# Fitting a nanobody to an XRE family transcriptional regulator

How does a binder hold a surface that offers both hydrophobic side chains and negative charge? Covering the first keeps it away from water, while covering the second costs energy unless a polar partner is supplied. That was the problem posed by this site on an XRE family transcriptional regulator from Eubacteriales. Everything I say about structures and binding comes from computed predictions, with no measurement behind it.

Here is the target, which may be one domain of the protein: MPIRYKVNIIAALKEAGYSTYKLRKEKLLGEATLQKFRNEELVSWDNIATVCQLLCCQPGDLMEYIPEQPHPQEGV

And here is the starting nanobody: QVQLVESGGGLAQAGGSLRLSCAASGRTDSIKIVAWFRQPPGKEREFVAAGSASSDRTYYADSVKGRFTISRDNAKNTVYLQMNSLKPEDTAVYYCAARDGGFTQKAERYDYWGQGTQVTVSS

This is the structural model for those sequences.
Amino acid sequence: MPIRYKVNIIAALKEAGYSTYKLRKEKLLGEATLQKFRNEELVSWDNIATVCQLLCCQPGDLMEYIPEQPHPQEGV
Amino acid sequence: QVQLVESGGGLAQAGGSLRLSCAASGRTDSIKIVAWFRQPPGKEREFVAAGSASSDRTYYADSVKGRFTISRDNAKNTVYLQMNSLKPEDTAVYYCAARDGGFTQKAERYDYWGQGTQVTVSS
Repeated sequence: MPIRYKVNIIAALKEAGYSTYKLRKEKLLGEATLQKFRNEELVSWDNIATVCQLLCCQPGDLMEYIPEQPHPQEGV
Repeated sequence: QVQLVESGGGLAQAGGSLRLSCAASGRTDSIKIVAWFRQPPGKEREFVAAGSASSDRTYYADSVKGRFTISRDNAKNTVYLQMNSLKPEDTAVYYCAARDGGFTQKAERYDYWGQGTQVTVSS
């Protein structure tokens, strides 16, 4: 399913003042979740909600659906 | 197209107060974050404060926490920066900026900018 992050989540958090050290120390996001963001992998909806709270944004600011498959040609 | 106009800058004594205003016009319904940046003499532009256009969420640089307060008046499409306990190091051109996205301290992420207003704090 081609749901993609449209921003670098780790960079966006750092740009808002949330270093990965701070995120772990304050128990906002765990190391496994941070590694998934680094690899652009799926995380839980609870983790997405945490990012939205920290950045004051909506999930649609973080991700989008990108249809990758072309429509089949009309054959004959 | 969004236009931002700052006002309220000027001269202040150390320990004094000023209130800056940022009036927004145009297609303001897409704006999610309004922020204040400042550029001290000879330095890079730096983040000061930001607020959500739709909630009470606010953000402050460590250097201004407890002294500056951001607020908004949605009926007037205006964001305010109340600056108290001013210090000479607060001397800068203050800019209002806005974006359609989540909070960030990076000036390069902001799409709309005012022309700036000078704040000068003397000892």

Numbering runs sequentially along each chain, without an antibody numbering scheme.

At the outset, the nanobody's K32, in CDR1, formed a salt bridge with the target's D61. In CDR2, R57 and Y59 lay against the target's loop residue C56, and R57 also hydrogen-bonded to Y18. In CDR3, F103 rested on the target's helical A16 and L55, while Q105, K106 and R109 gathered around its E15.

Each design was made from the running best and compared with it. Every edit I name is in the nanobody.

## Y59F

Removing this CDR2 hydroxyl gave a design predicted to bind much more tightly. The tyrosine had packed against the target's C56 and hydrogen-bonded to the backbone of L54. Phenylalanine kept only the packing. Nearby, the nanobody's R57 exchanged its hydrogen bond to Y18 for one to the backbone of Q53.

Why would giving up a hydrogen bond help? Perhaps it never repaid the cost of taking the hydroxyl out of water, and a nonpolar contact suited C56 better. Y59F became the running best.

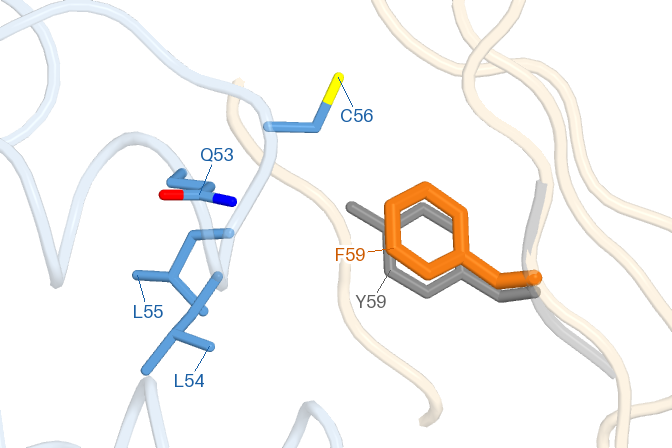
Y59F beside the target's Q53, L54, L55 and C56, with the old side chain in gray, the new one in orange and target residues in blue. Throughout, dashed lines are the polar contacts of just the one model drawn; the discussion ignores those that don't recur across predictions.

## Q105N

Shortening this CDR3 side chain was predicted to be very damaging. Glutamine had lain against the target's A16, with a backbone-to-backbone hydrogen bond to E15. With asparagine, the complex could not be placed reliably, so I have no new contacts to show you. The lost length may have mattered for reaching A16. Q105 stayed.

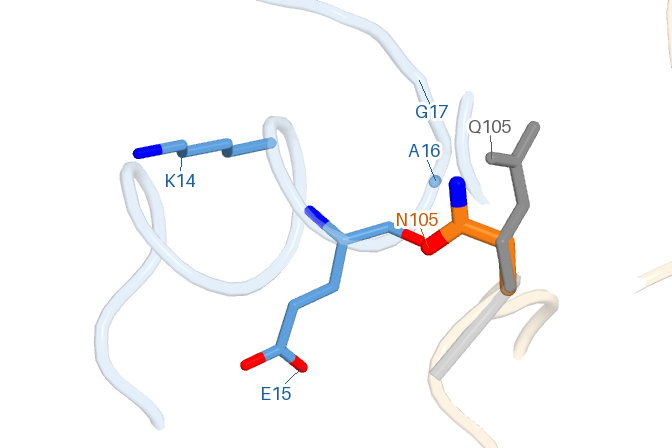
Q105N, laid onto the earlier design's pose, near the target's K14, E15, A16 and G17.

## T104V

Next door in CDR3, T104V was predicted to bind far more weakly. Threonine had hydrogen-bonded to the backbone of the target's E15, and the valine design found no convincing binding arrangement. Valine has nearly the same shape, with a methyl in place of the hydroxyl, which suggested that the hydroxyl mattered here. T104 was kept.

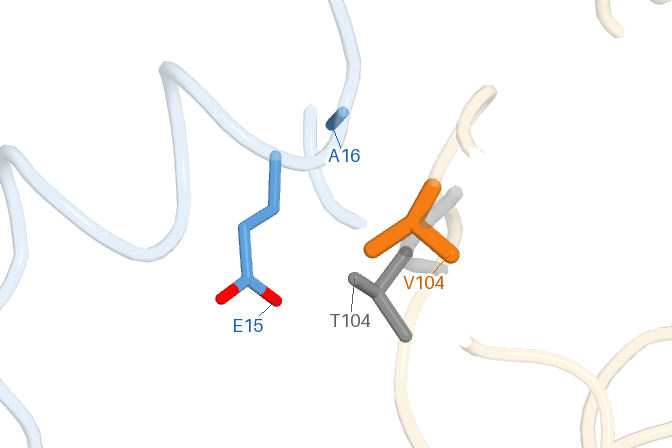
T104V beside the target's E15 and A16.

## F59V and R109S

Together, these edits were predicted to be severely damaging. F59 in CDR2 had covered the target's C56, and R109 in CDR3 had formed a salt bridge with E15. Afterwards, the docking was too uncertain to interpret. A ring and a positive charge had gone at once, so I cannot divide the blame. Neither edit was carried forward.

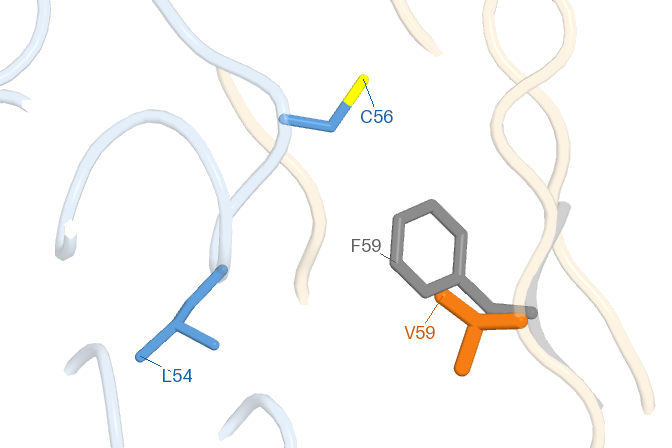
F59V, laid onto the earlier design's pose, near the target's L54 and C56.

## G102Y

Putting a tyrosine at this CDR3 position was predicted to be advantageous. Glycine had only grazed the target's L55, C56 and C57. The new side chain packed against V7, A12, L55 and C57, a largely nonpolar patch drawn from both helix and loop. The likely explanation is that the ring covered a surface that glycine had left unused. The running best now carried F59 and Y102.

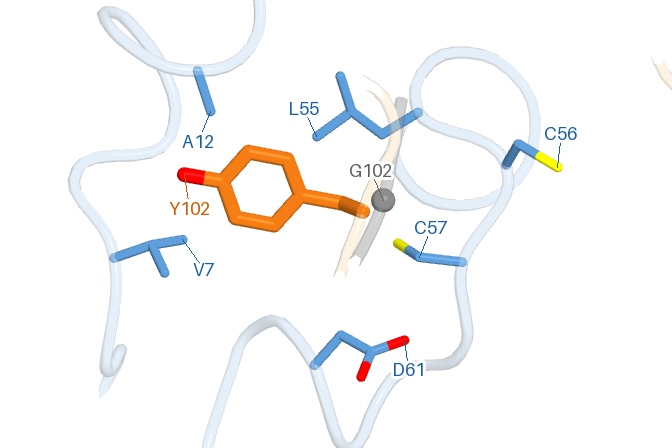
G102Y among the target's V7, A12, L55, C56, C57 and D61.

## T104L

With leucine at 104, the design was predicted to bind much more weakly. In the running best, threonine now only brushed the target's E15, whereas leucine packed against it. So more contact did not mean a better prediction. Like valine, leucine offered nothing polar beside an acidic residue, and it may have shielded that charge from water. Threonine remained.

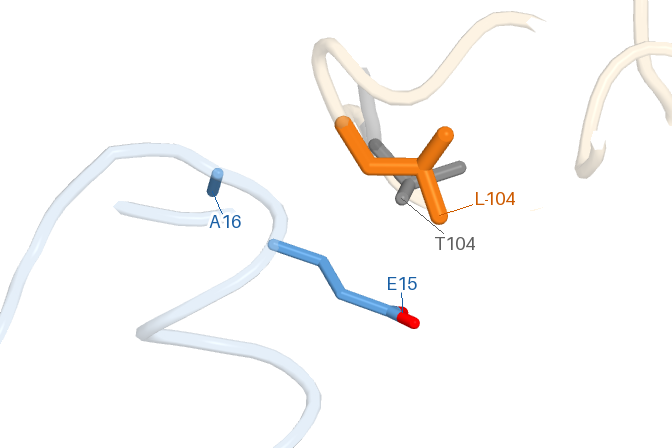
T104L next to the target's E15 and A16.

## R109W

A large loss of predicted binding followed R109W. The CDR3 arginine had made a salt bridge with the target's E15, and tryptophan scarcely reached that residue. Its bulk apparently could not substitute for a complementary charge. The running best was unchanged.

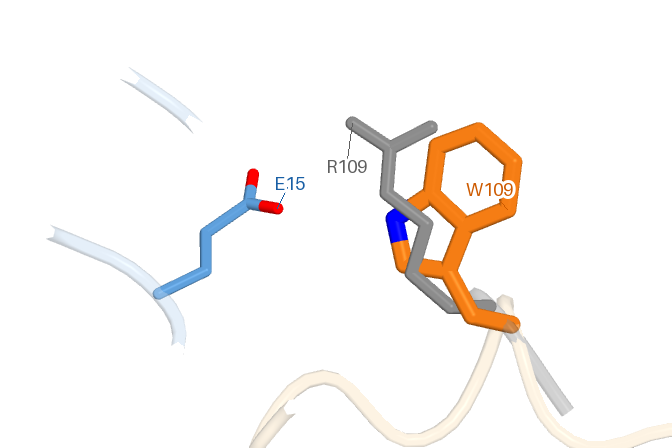
R109W near the target's E15.

## F59P and Q105R

This pair was predicted to bind more tightly. In CDR2, proline packed against the target's C56, as phenylalanine had. In CDR3, arginine preserved glutamine's backbone bond to E15 and its packing on A16, and added a hydrogen bond to the backbone of A16.

Other CDR2 contacts shifted too. The nanobody's S52 now packed against C56 and hydrogen-bonded to its backbone, and S54 met C57, while R57 lost its bond to Q53. Proline may have let the loop settle differently, and arginine may have suited the acidic neighborhood, but neither edit was tested alone. Both joined Y102 in the running best.

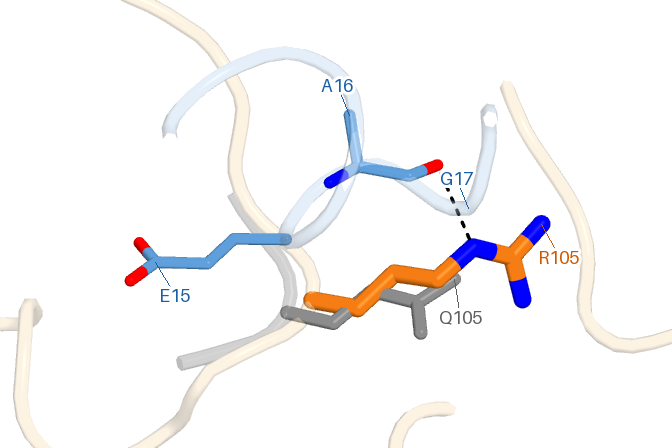
Q105R against the target's E15, A16 and G17.

## R109I

Isoleucine at 109 was predicted to be damaging. The salt bridge to the target's E15 gave way to a glancing contact, much as it had with tryptophan. Two quite different uncharged shapes had now fallen short, which pointed to the charge as arginine's contribution. R109 was retained.

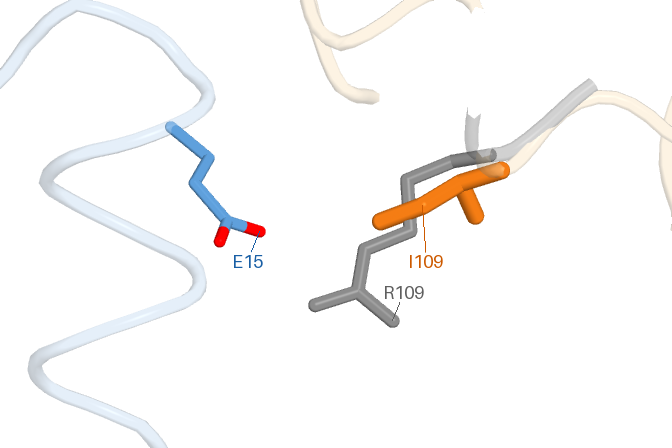
R109I near the target's E15.

## G101E and Y102R

These neighboring CDR3 edits gave a design predicted to bind far more weakly. G101 had been in faint contact with the target's C57 and D61, and glutamate found no stable partner. Arginine at 102 packed against V7, A12, L55 and C57, just as tyrosine had. Meanwhile, the nanobody's S52 lost its hydrogen bond to C56, and S54 lost its contacts with C57 and Q58.

Notice that touching the same residues need not mean suiting them. A charge on that nonpolar patch could have been costly, as could replacing a flexible glycine with an acid near D61. The pair was set aside.

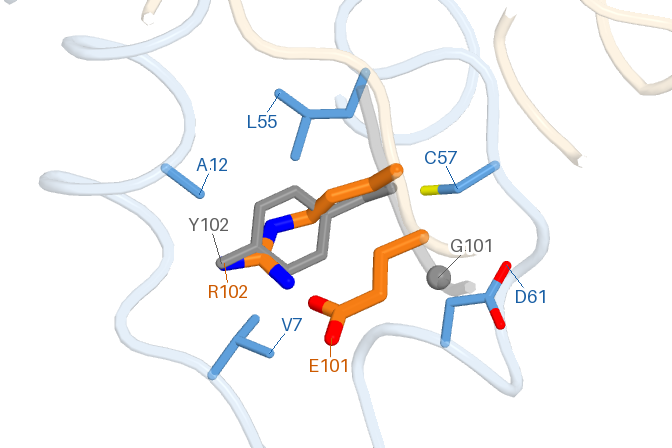
Y102R and G101E with the target's V7, A12, L55, C57 and D61.

## T104D

Aspartate at 104 was predicted to weaken binding. Threonine had lightly touched the target's E15 and A16. Aspartate pressed against E15, bringing two negative charges together, and the nanobody's R105 lost its hydrogen bond to A16. Repulsion is a natural explanation. Taken with valine and leucine, this suggested a preference for a small, neutral, polar side chain, and T104 stayed.

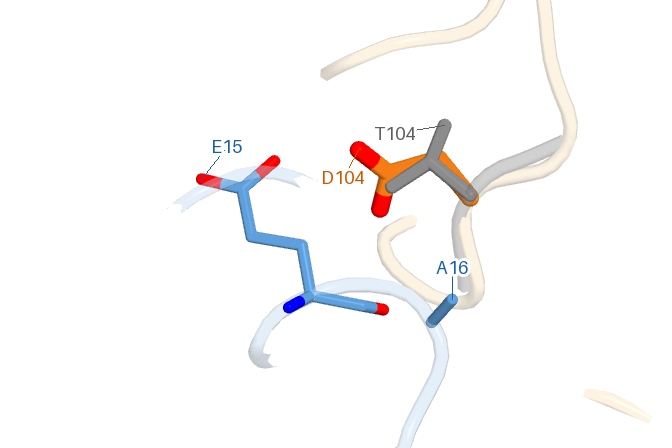
T104D beside the target's E15 and A16.

## S52W and G101E

Weaker binding was predicted for this combination. Tryptophan at 52, in CDR2, still packed against the target's C56 but lacked serine's hydrogen bond to its backbone. Glutamate at 101 again made no lasting contact. The nanobody's S54 and S55 lost their packing on C57 and C56, although T104 gained a hydrogen bond to the backbone of E15.

The large ring may have crowded CDR2, but G101E could also have been responsible. Neither was kept.

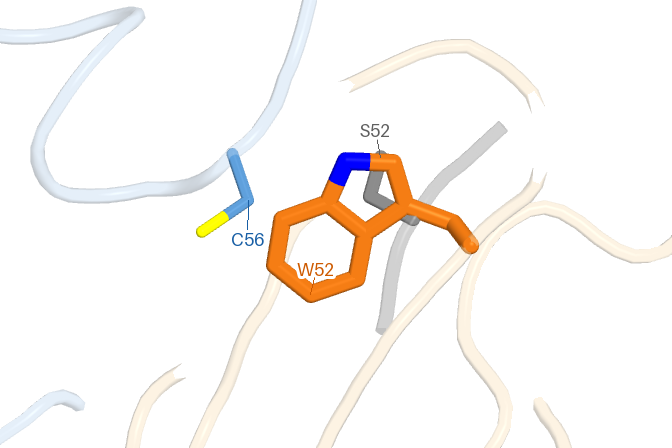
S52W against the target's C56.

## R105D

Reversing the charge at 105 was predicted to be highly damaging. The backbone bond to the target's E15 survived, but the packing and hydrogen bond with A16 disappeared. The nanobody's K106 also lost the salt bridge it had by then formed with E15, while T104 gained packing and a hydrogen bond there.

Aspartate is short, like asparagine, and carries the same charge as E15. Both properties plausibly counted against it. The running best kept R105.

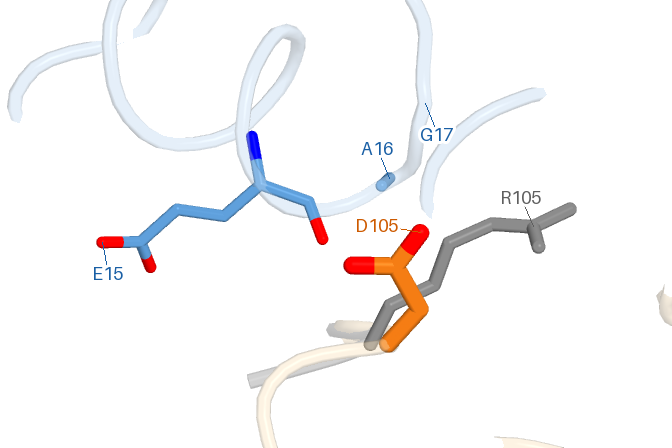
R105D near the target's E15, A16 and G17.

## R57Y

This CDR2 edit was predicted to bind more weakly. In the running best, arginine hydrogen-bonded to the target's Y18 and the backbone of L54, and packed against Q53 and C56. Tyrosine kept the Y18 bond and packed against Q53 and L54, but gave up the backbone bond and C56. Elsewhere, the nanobody's I33 reached C56, and S54 left C57. A rigid ring probably could not span these partners as a flexible arginine did, and R57 stayed.

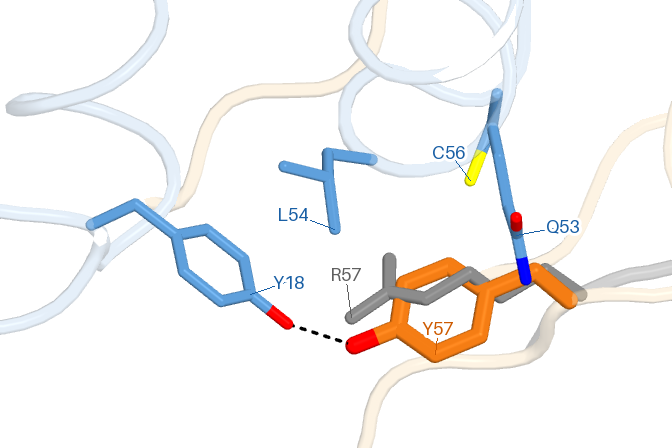
R57Y among the target's Y18, Q53, L54 and C56.

## S52Y and F103R

Here the two edits were predicted to be severely damaging. S52 had packed and hydrogen-bonded at the target's C56. F103 had covered A16, L55 and C56, with its backbone bonded to that of L55. The edited nanobody had no dependable placement on the target. Putting a charge into that hydrophobic contact is a plausible cause, and so is crowding at 52. Both edits were dropped.

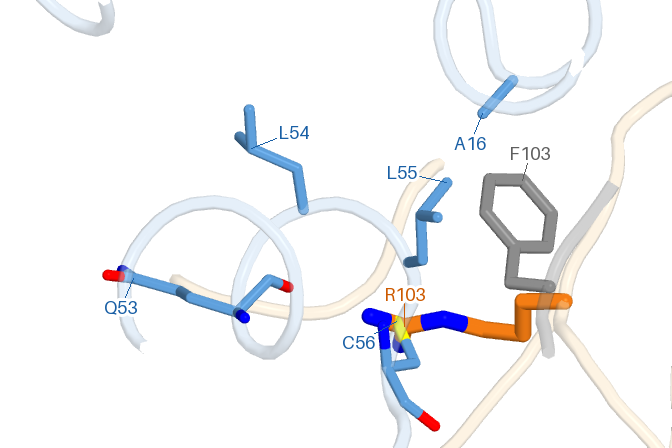
F103R, laid onto the earlier design's pose, near the target's A16, Q53, L54, L55 and C56.

## S55K and K106T

Predicted binding weakened with this pair. S55 in CDR2 had rested on the target's C56, whereas lysine held no steady contact. K106 in CDR3 had packed against E15 and formed a salt bridge with it, whereas threonine hardly touched it. The nanobody's T104 gained a hydrogen bond to E15, but S52 came away from C56 and S54 from C57. Either the lost charge pairing or the loosened CDR2 could explain the result, and the running best stood.

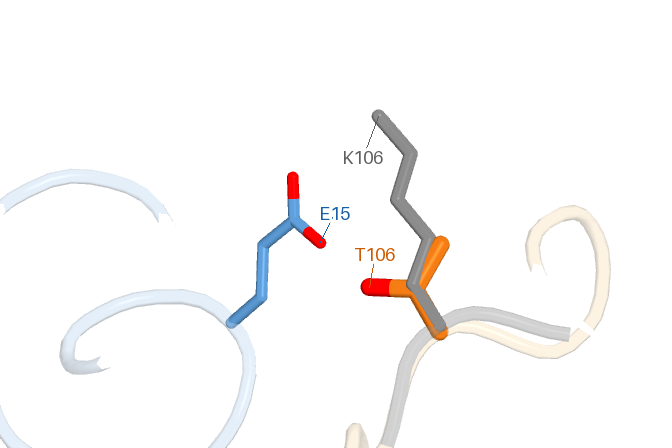
K106T near the target's E15.

## S55T

Adding a methyl group at 55 was predicted to be tolerated, with binding about the same. Threonine kept serine's packing on the target's C56 and reached C57 too. However, the nanobody's K32 lost its salt bridge with D61, and R57 lost its hydrogen bonds to Y18 and L54. The contacts alone do not explain why this came out even. S55 was retained.

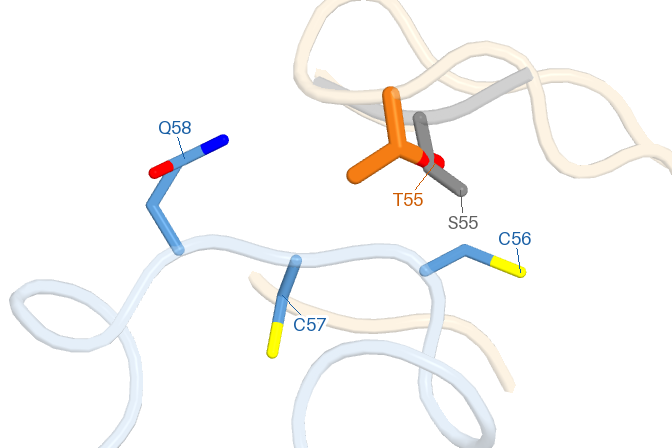
S55T beside the target's C56, C57 and Q58.

## The overall best design

The best design was the one reached with F59P and Q105R: QVQLVESGGGLAQAGGSLRLSCAASGRTDSIKIVAWFRQPPGKEREFVAAGSASSDRTPYADSVKGRFTISRDNAKNTVYLQMNSLKPEDTAVYYCAARDGYFTRKAERYDYWGQGTQVTVSS

Relative to the start, it carried Y59P, G102Y and Q105R. Its interface was modelled with confidence, and it was predicted to bind much more tightly than the starting nanobody.

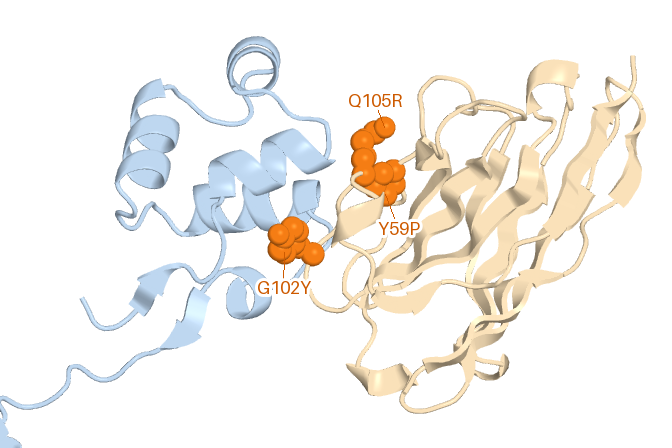
The whole final complex, with the target in pale blue, the nanobody in pale orange and the side chains that differ from the start as orange spheres.

## What this target wants

Let me return to our opening problem. Over the hydrophobic surface, the predictions favored rings: the nanobody's Y102 on the target's V7, A12, L55 and C57, and F103 on A16, L55 and C56. Arginine at either position fared badly, though only in paired edits.

Around the target's E15, they favored positive charge at the nanobody's 109, clearest because it was edited alone, with K106 supplying another salt bridge. Position 105 did best with a long side chain that reached A16, and 104 with threonine. They argued against hydrophobic replacements at 104 or 109, short side chains at 105, and acids beside E15.

Along the target's C56 loop, the favored arrangement had a nonpolar contact at the nanobody's 59, where phenylalanine beat tyrosine and proline served alongside R105. Arginine was preferred to tyrosine at 57, and either serine or threonine suited 55. K32 paired with the target's D61 at the edge. On the weaker evidence of paired edits, the predictions also favored keeping 52 small and leaving 101 as glycine.